Student: A tyrosine sits beside a run of acidic residues on a helix of our target, an SMI1/KNR4 family protein. The binder is an antibody Fv.

Target: MGYNLEILNTSQVFADKKYLKEFKFANGKSFPHSYQSFATQFGWGRVLNNYLIYIPLNPQFHDSWQNAREHIKSIYMNDIDEYIDYYPDESLNLMKRMEPFAKSESGYYLFWDIYSEDSPNEFNIYATDFVGDIYLLGKDLFEVFYNLTNDTKILKECFNRTPWPKTFEGFTSIY

Starting design: VH: QITLKESGPTLVKPTQTLTLTCTVSGFSLTSYGVHWIRQPPGKALEWLGVIYKNGYTRYNAAFMSRLTITKDNSKNQVVLTMNNMDPVDTATYYCARSEPGIRYFSYWGQGTLVTVSS VL: DIQMTQSPSSLSASVGDRVTITCKASQDIYKSLAWYQQKPGKAPKLLIYDRRTRATGVPDRFSGSGYGTDFTFTISSLQPEDIATYFCQQDNRFPYTFGQGTKLEIK

In silico complex, binder last:
């Protein structure tokens, strides 16, 4: 399975393939294959005209996955007590173990459940705005992009909008 | 096209309750949260609180004992109620909208000056 | 609460000048900083979010930079219509807090 995206501009910023293959989460799992495929094929940019998929880079760069992960966790983990009333206990446990990797320009954050086992070498992907919405978007990044760019049940139920465009706009700089 | 407009009294006596209404147009209160922010004359803006699309509220702890935010989705109205007003509460009161999950404000009402004095 | 401290509190500059305003957070806010313009009698207008991203329709002469606790806002070539008060806002933690503002005047 591959990505069917119109490239509006090629990226000049790509992840290190060795780091992508060798990285391990605390539970011993590697980055999911769909994410590694995206990061090596497209690099850093705006996808679907709305989403920023953070990729691992030199951690000195503030837009690297390593820094973006810590920033997004700081928003969630510092305020966990304020989210208790928005989410049932099972959802809170999910939020505590989820690993962020993307942000939408429309106010959602994308997370992996790194303990999910529904697909080999993949993680279930959720979206949340930290205000009571947690949506399962798909079982890998290929499925998530399909569900966001077509008239799917997930797109209708989670976002109630027309499909996002099938595009990638690469960035020439990282900050 | 997207508008927010504050309405209510411009003069309130100390100890009275302030009630302000934010009337919105061009978007649905079932899709976006609305915030209340005030600016005392010559001072910094102060975030008061928010009512989210799902009706849940969050308040600045400095005000939460006397602050209530409610809404009526069908009337496109968000209502601020602040009890026990004091002269230090004199400020221009704004309602503002952000995107879901976004915490900076792209759309603001014009504001309404509320003066608290005897 | 995170305190936001701006410097300077006021400044005068000529048309065409480069103007720089700084904002300091009392604790780490990562990149969660926005800049606003407020003209007298008007509501604030969002110029920059996420420390450096310009809002729609904002001219290229407005820019931002910084990370963590120290942030900078720059007008590369001051225009007459830029007379206003400028202030920052952190959006990392509740309650959201604002800088006290920098009043910009044209000489």
């Amino acid at each position: 399975m591959g990505y069917n995206l119109e490239i509006l501009n090629t990226s000049q910023v790509f992840a290190d393939k060795k780091y992508l293959k060798e990285f391990k989460f605390a539970n011993g799992k590697s980055f999911p294959h769909s994410y590694q495929s995206f990061a090596t094929q497209f690099g850093w940019g705006r996808v679907l005209n709305n989403y920023l998929i953070y990729i691992p880079l030199n951690p000195q760069f503030h837009d690297s996955w390593q820094n973006a992960r810590e920033h997004i966790k700081s928003i969630y983990m510092n305020d966990i007590d304020e989210y208790i009333d928005y989410y049932p206990d099972e959802s809170l446990n999910l939020m505590k173990r989820m690993e962020p990797f993307a942000k939408s320009e429309s106010g959602y954050y994308l997370f992996w459940d790194i303990y999910s086992e529904d697909s080999p070498n993949e993680f279930n992907i959720y979206a949340t705005d930290f205000v009571g919405d947690i949506y399962l978007l798909g079982k890998d990044l290929f499925e998530v992009f399909y569900n966001l760019t077509n008239d799917t049940k997930i797109l209708k139920e989670c976002f109630n909008r027309t499909p996002w465009p099938k595009t990638f706009e690469g960035f020439t700089s990282i900050y | 096209q997207i508008t927010l407009k504050e309405s209510g009294p411009t003069l309130v006596k100390p100890t009275q309750t302030l009630t302000l209404t934010c009337t919105v147009s061009g978007f649905s209160l079932t899709s976006y949260g609305v915030h209340w922010i005030r600016q005392p004359p010559g001072k910094a803006l102060e975030w008061l609180g928010v009512i989210y699309k799902n009706g849940y509220t969050r308040y600045n702890a400095a005000f939460m004992s006397r602050l209530t935010i409610t809404k009526d989705n069908s009337k496109n109205q968000v209502v601020l109620t602040m009890n026990n007003m004091d002269p230090v509460d004199t400020a221009t009161y704004y309602c503002a909208r952000s995107e879901p999950g976004i915490r900076y404000f792209s759309y603001w009402g014009q504001g309404t000056l509320v003066t608290v004095s005897s | 609460d995170i305190q936001m401290t701006q410097s300077p509190s006021s400044l005068s500059a000529s048309v065409g000048d480069r103007v720089t305003i700084t904002c300091k957070a009392s604790q780490d806010i990562y990149k969660s900083l926005a800049w606003y313009q407020q003209k007298p009698g008007k509501a604030p207008k969002l110029l920059i979010y996420d420390r450096r991203t310009r809002a729609t329709g904002v001219p290229d002469r407005f820019s931002g930079s910084g990370y963590g606790t120290d942030f900078t806002f720059t007008i590369s070539s001051l225009q007459p219509e830029d007379i206003a008060t400028y202030f920052c806002q952190q959006d990392n933690r509740f309650p959201y807090t604002f800088g006290q503002g920098t009043k910009l005047e044209i000489k």

Tutor: That tyrosine is target Y86. Binder residues carry HC or LC for heavy or light chain, numbered sequentially along each. All structures and binding outcomes here are computational estimates, and none has been measured.

Student: What does HC G101A/R103N do to the starting design's interaction with the target?

Tutor: It is predicted to loosen it greatly. In the starting CDR-H3, HC G101 grazes target G107, Y109 and D129, while HC R103 hydrogen-bonds to target Y83. The mutant cannot be placed reliably, so the added methyl and the lost arginine cannot be judged separately.

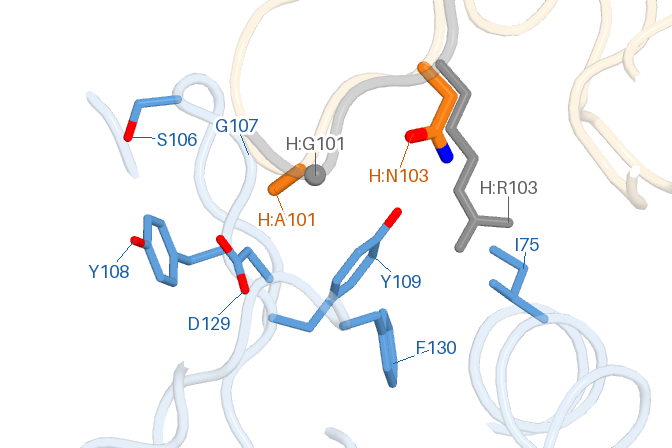
HC G101A/R103N laid onto the starting pose near target I75, G107 and D129, with old side chains gray, new ones orange and target residues blue. Each close-up shows one of several predicted models, with close polar atoms joined by dashes; the text goes by what most predictions agree on, which may be fewer bonds.

Student: Is HC P100N/LC R52Y an improvement or a regression?

Tutor: A predicted improvement, and it becomes the running best. HC N100 rests against target D129, which the proline only brushes. LC Y52 still lies against target Y175, but its hydrogen bond goes to target D63 instead. LC K31 also gains a hydrogen bond to target Y54. Either mutation could be responsible.

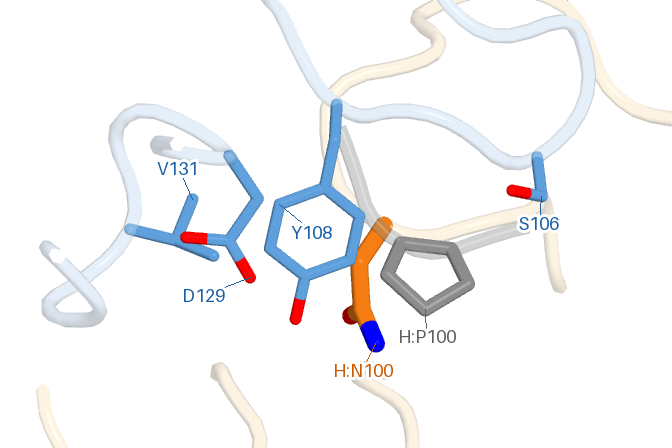
HC P100N beside target S106, Y108, D129 and V131.

Student: Is binding enhanced by LC K31N?

Tutor: No, modelled binding is essentially unaltered, so the lysine stays. It forms a salt bridge with target D63, hydrogen-bonds to target Y54 and touches target H71. Asparagine trades these for a hydrogen bond to that histidine, which may compensate.

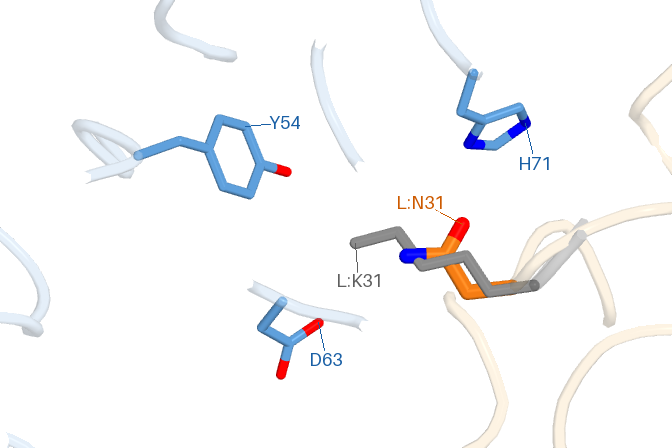
LC K31N with target Y54, D63 and H71.

Student: Imagine the running best with only LC R51W changed. How does its affinity compare?

Tutor: Expected affinity is comparable, and the mutation is not kept. Arginine hydrogen-bonds to target H62 and leans on target Y175, whereas tryptophan lies against both rings. LC N92 loses its hydrogen bond to target H71. Aromatic packing seems to offset the lost polar contacts.

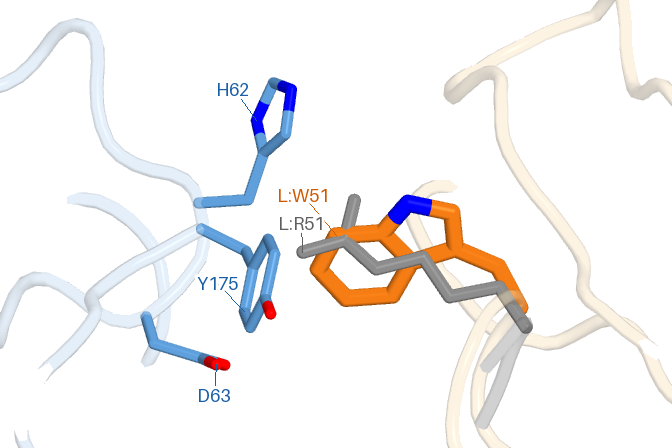
LC R51W near target H62, D63 and Y175.

Student: Where does HC Y56E stand relative to the running best?

Tutor: Far behind in predicted binding. The tyrosine sits against target Y86 and hydrogen-bonds to the backbone of target D85. Glutamate keeps only the packing, and hydrogen bonds from LC N92 and R93 to target H71 and N78 also disappear. A negative charge probably suits this acidic stretch poorly.

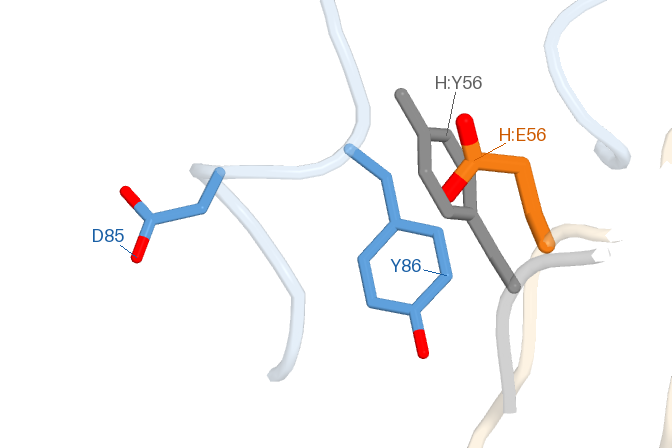
HC Y56E next to target D85 and Y86.

Student: What does HC R58G/R103T do to the interaction?

Tutor: It loosens it sharply in the prediction. In the running best, HC R58 forms salt bridges with target D79 and E82, and HC R103 now pairs with D79 too. The mutant has no dependable bound structure. Removing both positive charges from the acidic helix is a plausible cause, though their shares are unknown.

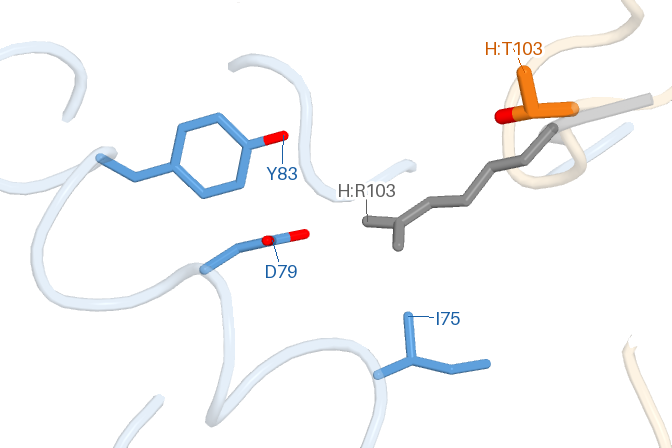
HC R103T laid onto the earlier pose, with target I75, D79 and Y83.

Student: Does HC Y52I/R103Y improve on the running best or regress?

Tutor: It is a large computed regression. It removes the HC Y52 ring that contacts target Y86 and V131, along with the HC R103 charge that pairs with target D79. No trustworthy arrangement emerges to show what the replacements do, and either loss may matter.

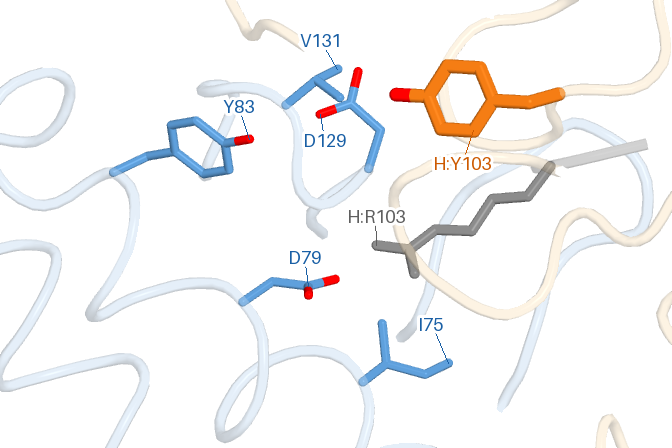
HC R103Y among target I75, D79, Y83, D129 and V131.

Student: Does LC Y30N/F94T enhance binding?

Tutor: No, predicted binding is greatly diminished. LC Y30 covers target H71 and S74, but asparagine reaches only the histidine. LC F94 presses against target D79, which threonine hardly meets. LC N92 and R93 also lose their hydrogen bonds to target H71 and N78. Together, the smaller side chains seem to leave this helix poorly covered.

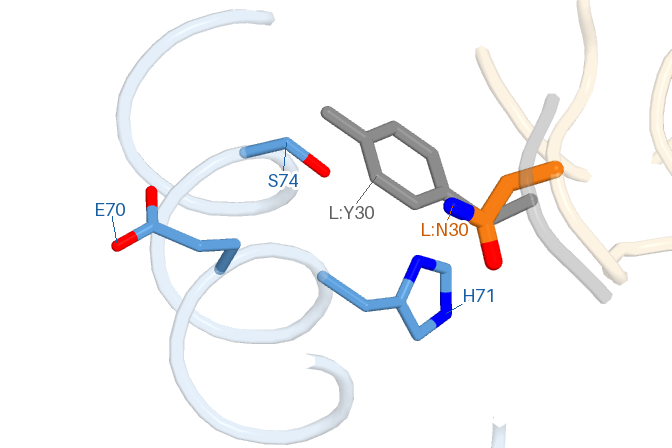
LC Y30N facing target E70, H71 and S74.

Student: Suppose the only difference is HC R103M. How does affinity compare?

Tutor: Expected affinity is much lower. Methionine is long and flexible but cannot make arginine's salt bridge to target D79, and the mutant finds no convincing placement. This isolates the position: losing the arginine could by itself account for the earlier double mutants that replace it, although it does not clear their other mutations.

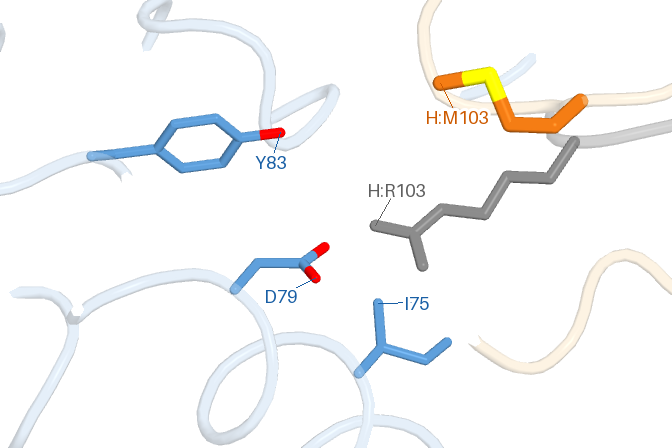
HC R103M with target I75, D79 and Y83.

Student: Where does HC Y56R stand?

Tutor: Level with the running best in modelled binding, so tyrosine remains. Arginine still lies against target Y86 and hydrogen-bonds to its backbone instead of that of target D85. Set beside glutamate, this suggests that a ring is optional here but a negative charge is unwelcome.

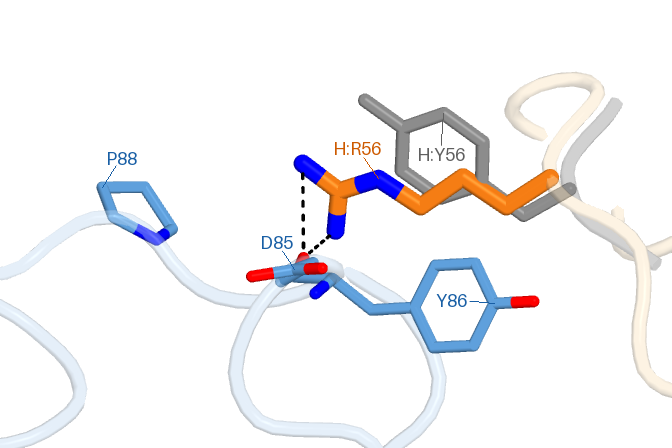
HC Y56R beside target D85, Y86 and P88.

Student: What happens to the interaction with HC R58Y/LC Y52E?

Tutor: It is computed to loosen severely. The HC mutation removes the charge that pairs with target D79 and E82. The LC mutation puts an acid where tyrosine hydrogen-bonds to target D63 and contacts target Y175. Lost attraction and new repulsion are both plausible, but the mutant's position is too uncertain to tell.

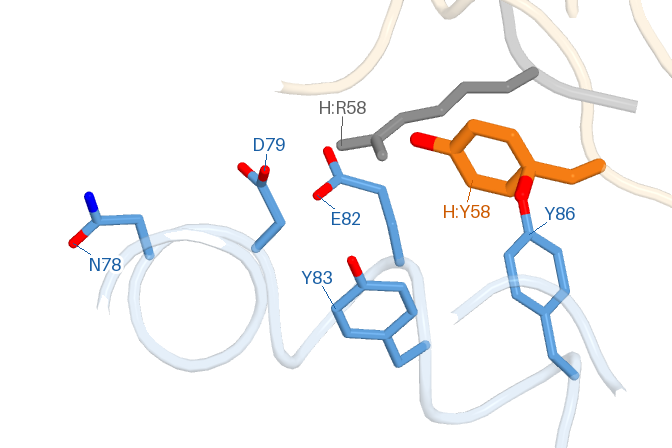
HC R58Y near target D79, E82, Y83 and Y86.

Student: Is HC I102N an improvement or a regression?

Tutor: A large predicted improvement, making it the running best. Isoleucine simply rests on target G107, while asparagine keeps that contact and hydrogen-bonds to the backbone of target E105. Nearby, HC E99 now touches target S106, and HC N100 leaves target D129 to bond with the backbone of target S106 and contact G107. LC K31 loses its salt bridge to target D63. The small amide apparently lets CDR-H3 fit this loop's exposed backbone better.

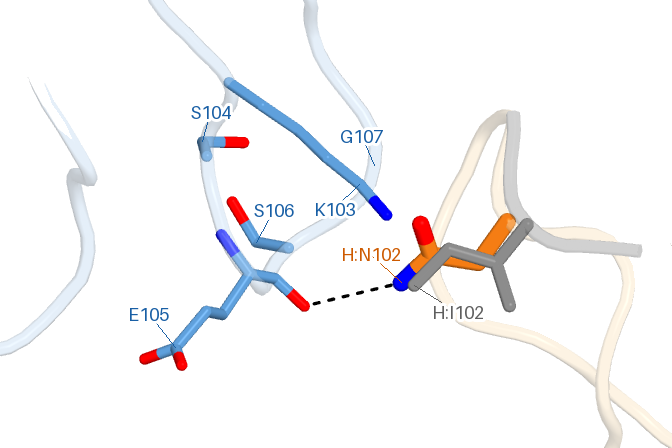
HC I102N along target K103, S104, E105, S106 and G107.

Student: Is binding enhanced by HC S106D?

Tutor: Yes, enhanced in the prediction, and the mutation joins the running best. Neither serine nor aspartate makes a consistent contact with the target, so the contacts do not explain the gain.

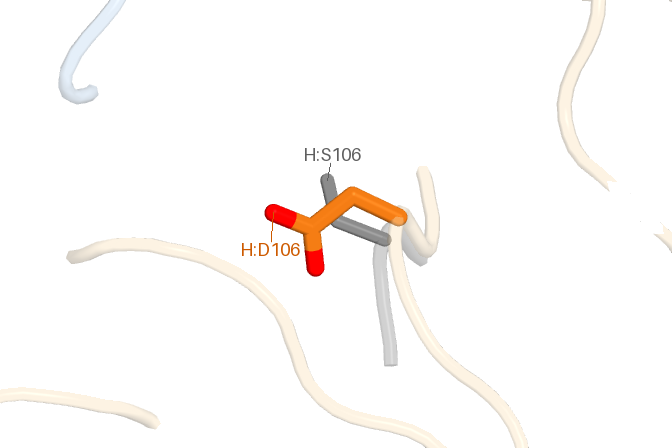
HC S106D, with no target residue close enough to be drawn.

Student: Picture the running best with just HC K53L. How does affinity compare?

Tutor: Predicted affinity is far lower. Lysine forms salt bridges with target D129 and D133 and hydrogen-bonds to target Y108, whereas leucine only skims target D129 and V131. Contacts shift elsewhere too: LC K31 regains its bridge to target D63, and LC Y30 slips off target S74. The acidic pair likely needs a positive partner.

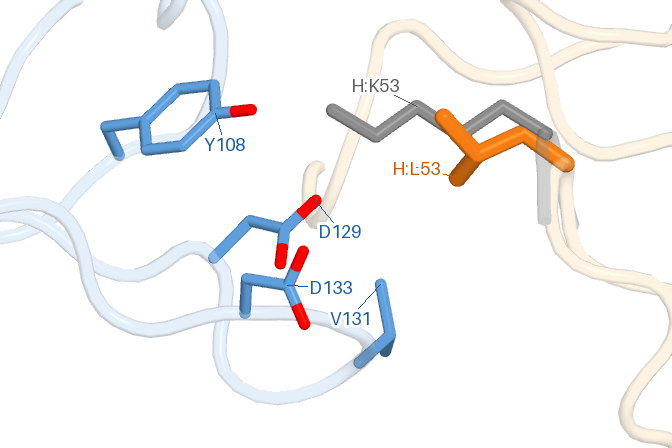
HC K53L among target Y108, D129, V131 and D133.

Student: Where does HC Y52W stand against the running best?

Tutor: Level in computed binding, and it is not carried forward. Tryptophan keeps tyrosine's contact with target V131 and adds a hydrogen bond to target Y86, while HC N102 loses its packing against target G107. The gain and loss may cancel.

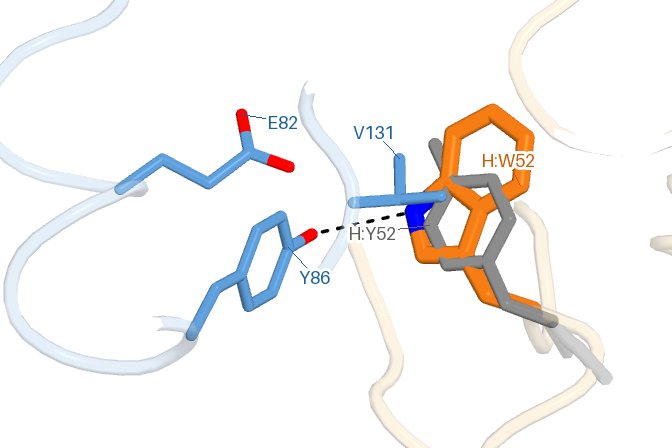
HC Y52W with target E82, Y86 and V131.

Student: What does HC Y56W do to the interaction?

Tutor: Nothing notable; the modelled interaction holds, and tyrosine stays. Tryptophan extends the contact from target Y86 to Y87, V131 and G132. Once Y86 is covered, the extra surface seems to add little.

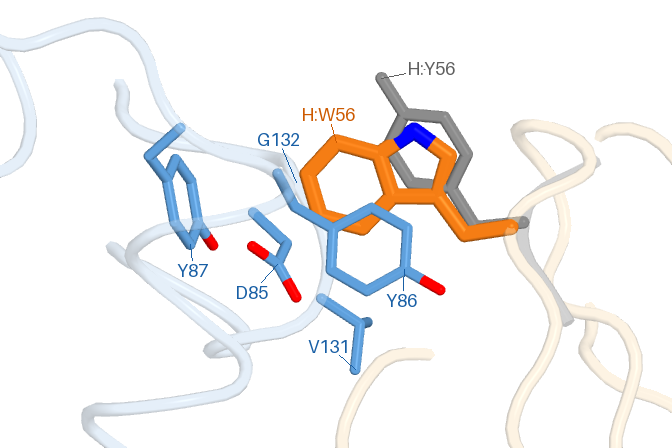
HC Y56W near target D85, Y86, Y87, V131 and G132.

Student: Which design is best overall?

Tutor: The one carrying HC P100N/I102N/S106D and LC R52Y, which is predicted to bind far better than the start, with a confidently modelled interface.

Its sequence: VH: QITLKESGPTLVKPTQTLTLTCTVSGFSLTSYGVHWIRQPPGKALEWLGVIYKNGYTRYNAAFMSRLTITKDNSKNQVVLTMNNMDPVDTATYYCARSENGNRYFDYWGQGTLVTVSS VL: DIQMTQSPSSLSASVGDRVTITCKASQDIYKSLAWYQQKPGKAPKLLIYDRYTRATGVPDRFSGSGYGTDFTFTISSLQPEDIATYFCQQDNRFPYTFGQGTKLEIK

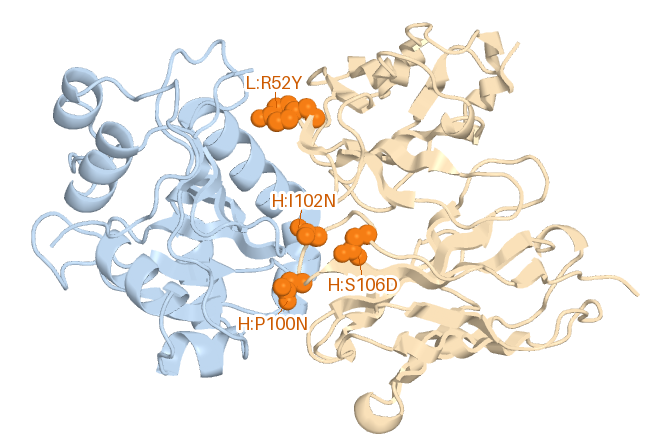
The whole final complex, target pale blue and binder pale orange, with side chains that differ from the start as orange spheres.

Student: What does this target want from a binder?

Tutor: The predictions favor positive charges facing its acids: HC K53 at target D129 and D133, and HC R103 at target D79. HC R58 probably belongs with them, though it changes only in double mutants. They also favor a small polar side chain at HC 102, where asparagine joins HC N100 and G101 in bonding to the backbone of target E105 through G107. HC D106 is favored for no evident reason.

Large side chains supply the packing: tyrosine or tryptophan at HC 52 against target V131, and either of those or arginine at HC 56 against target Y86. LC Y30, Y52 and F94 look worth keeping, on evidence from paired mutations only, while LC 31 tolerates asparagine and LC 51 tryptophan. The predictions disfavor neutralizing HC 53 or 103, placing an acid at HC 56, and shrinking LC 30 and 94 together.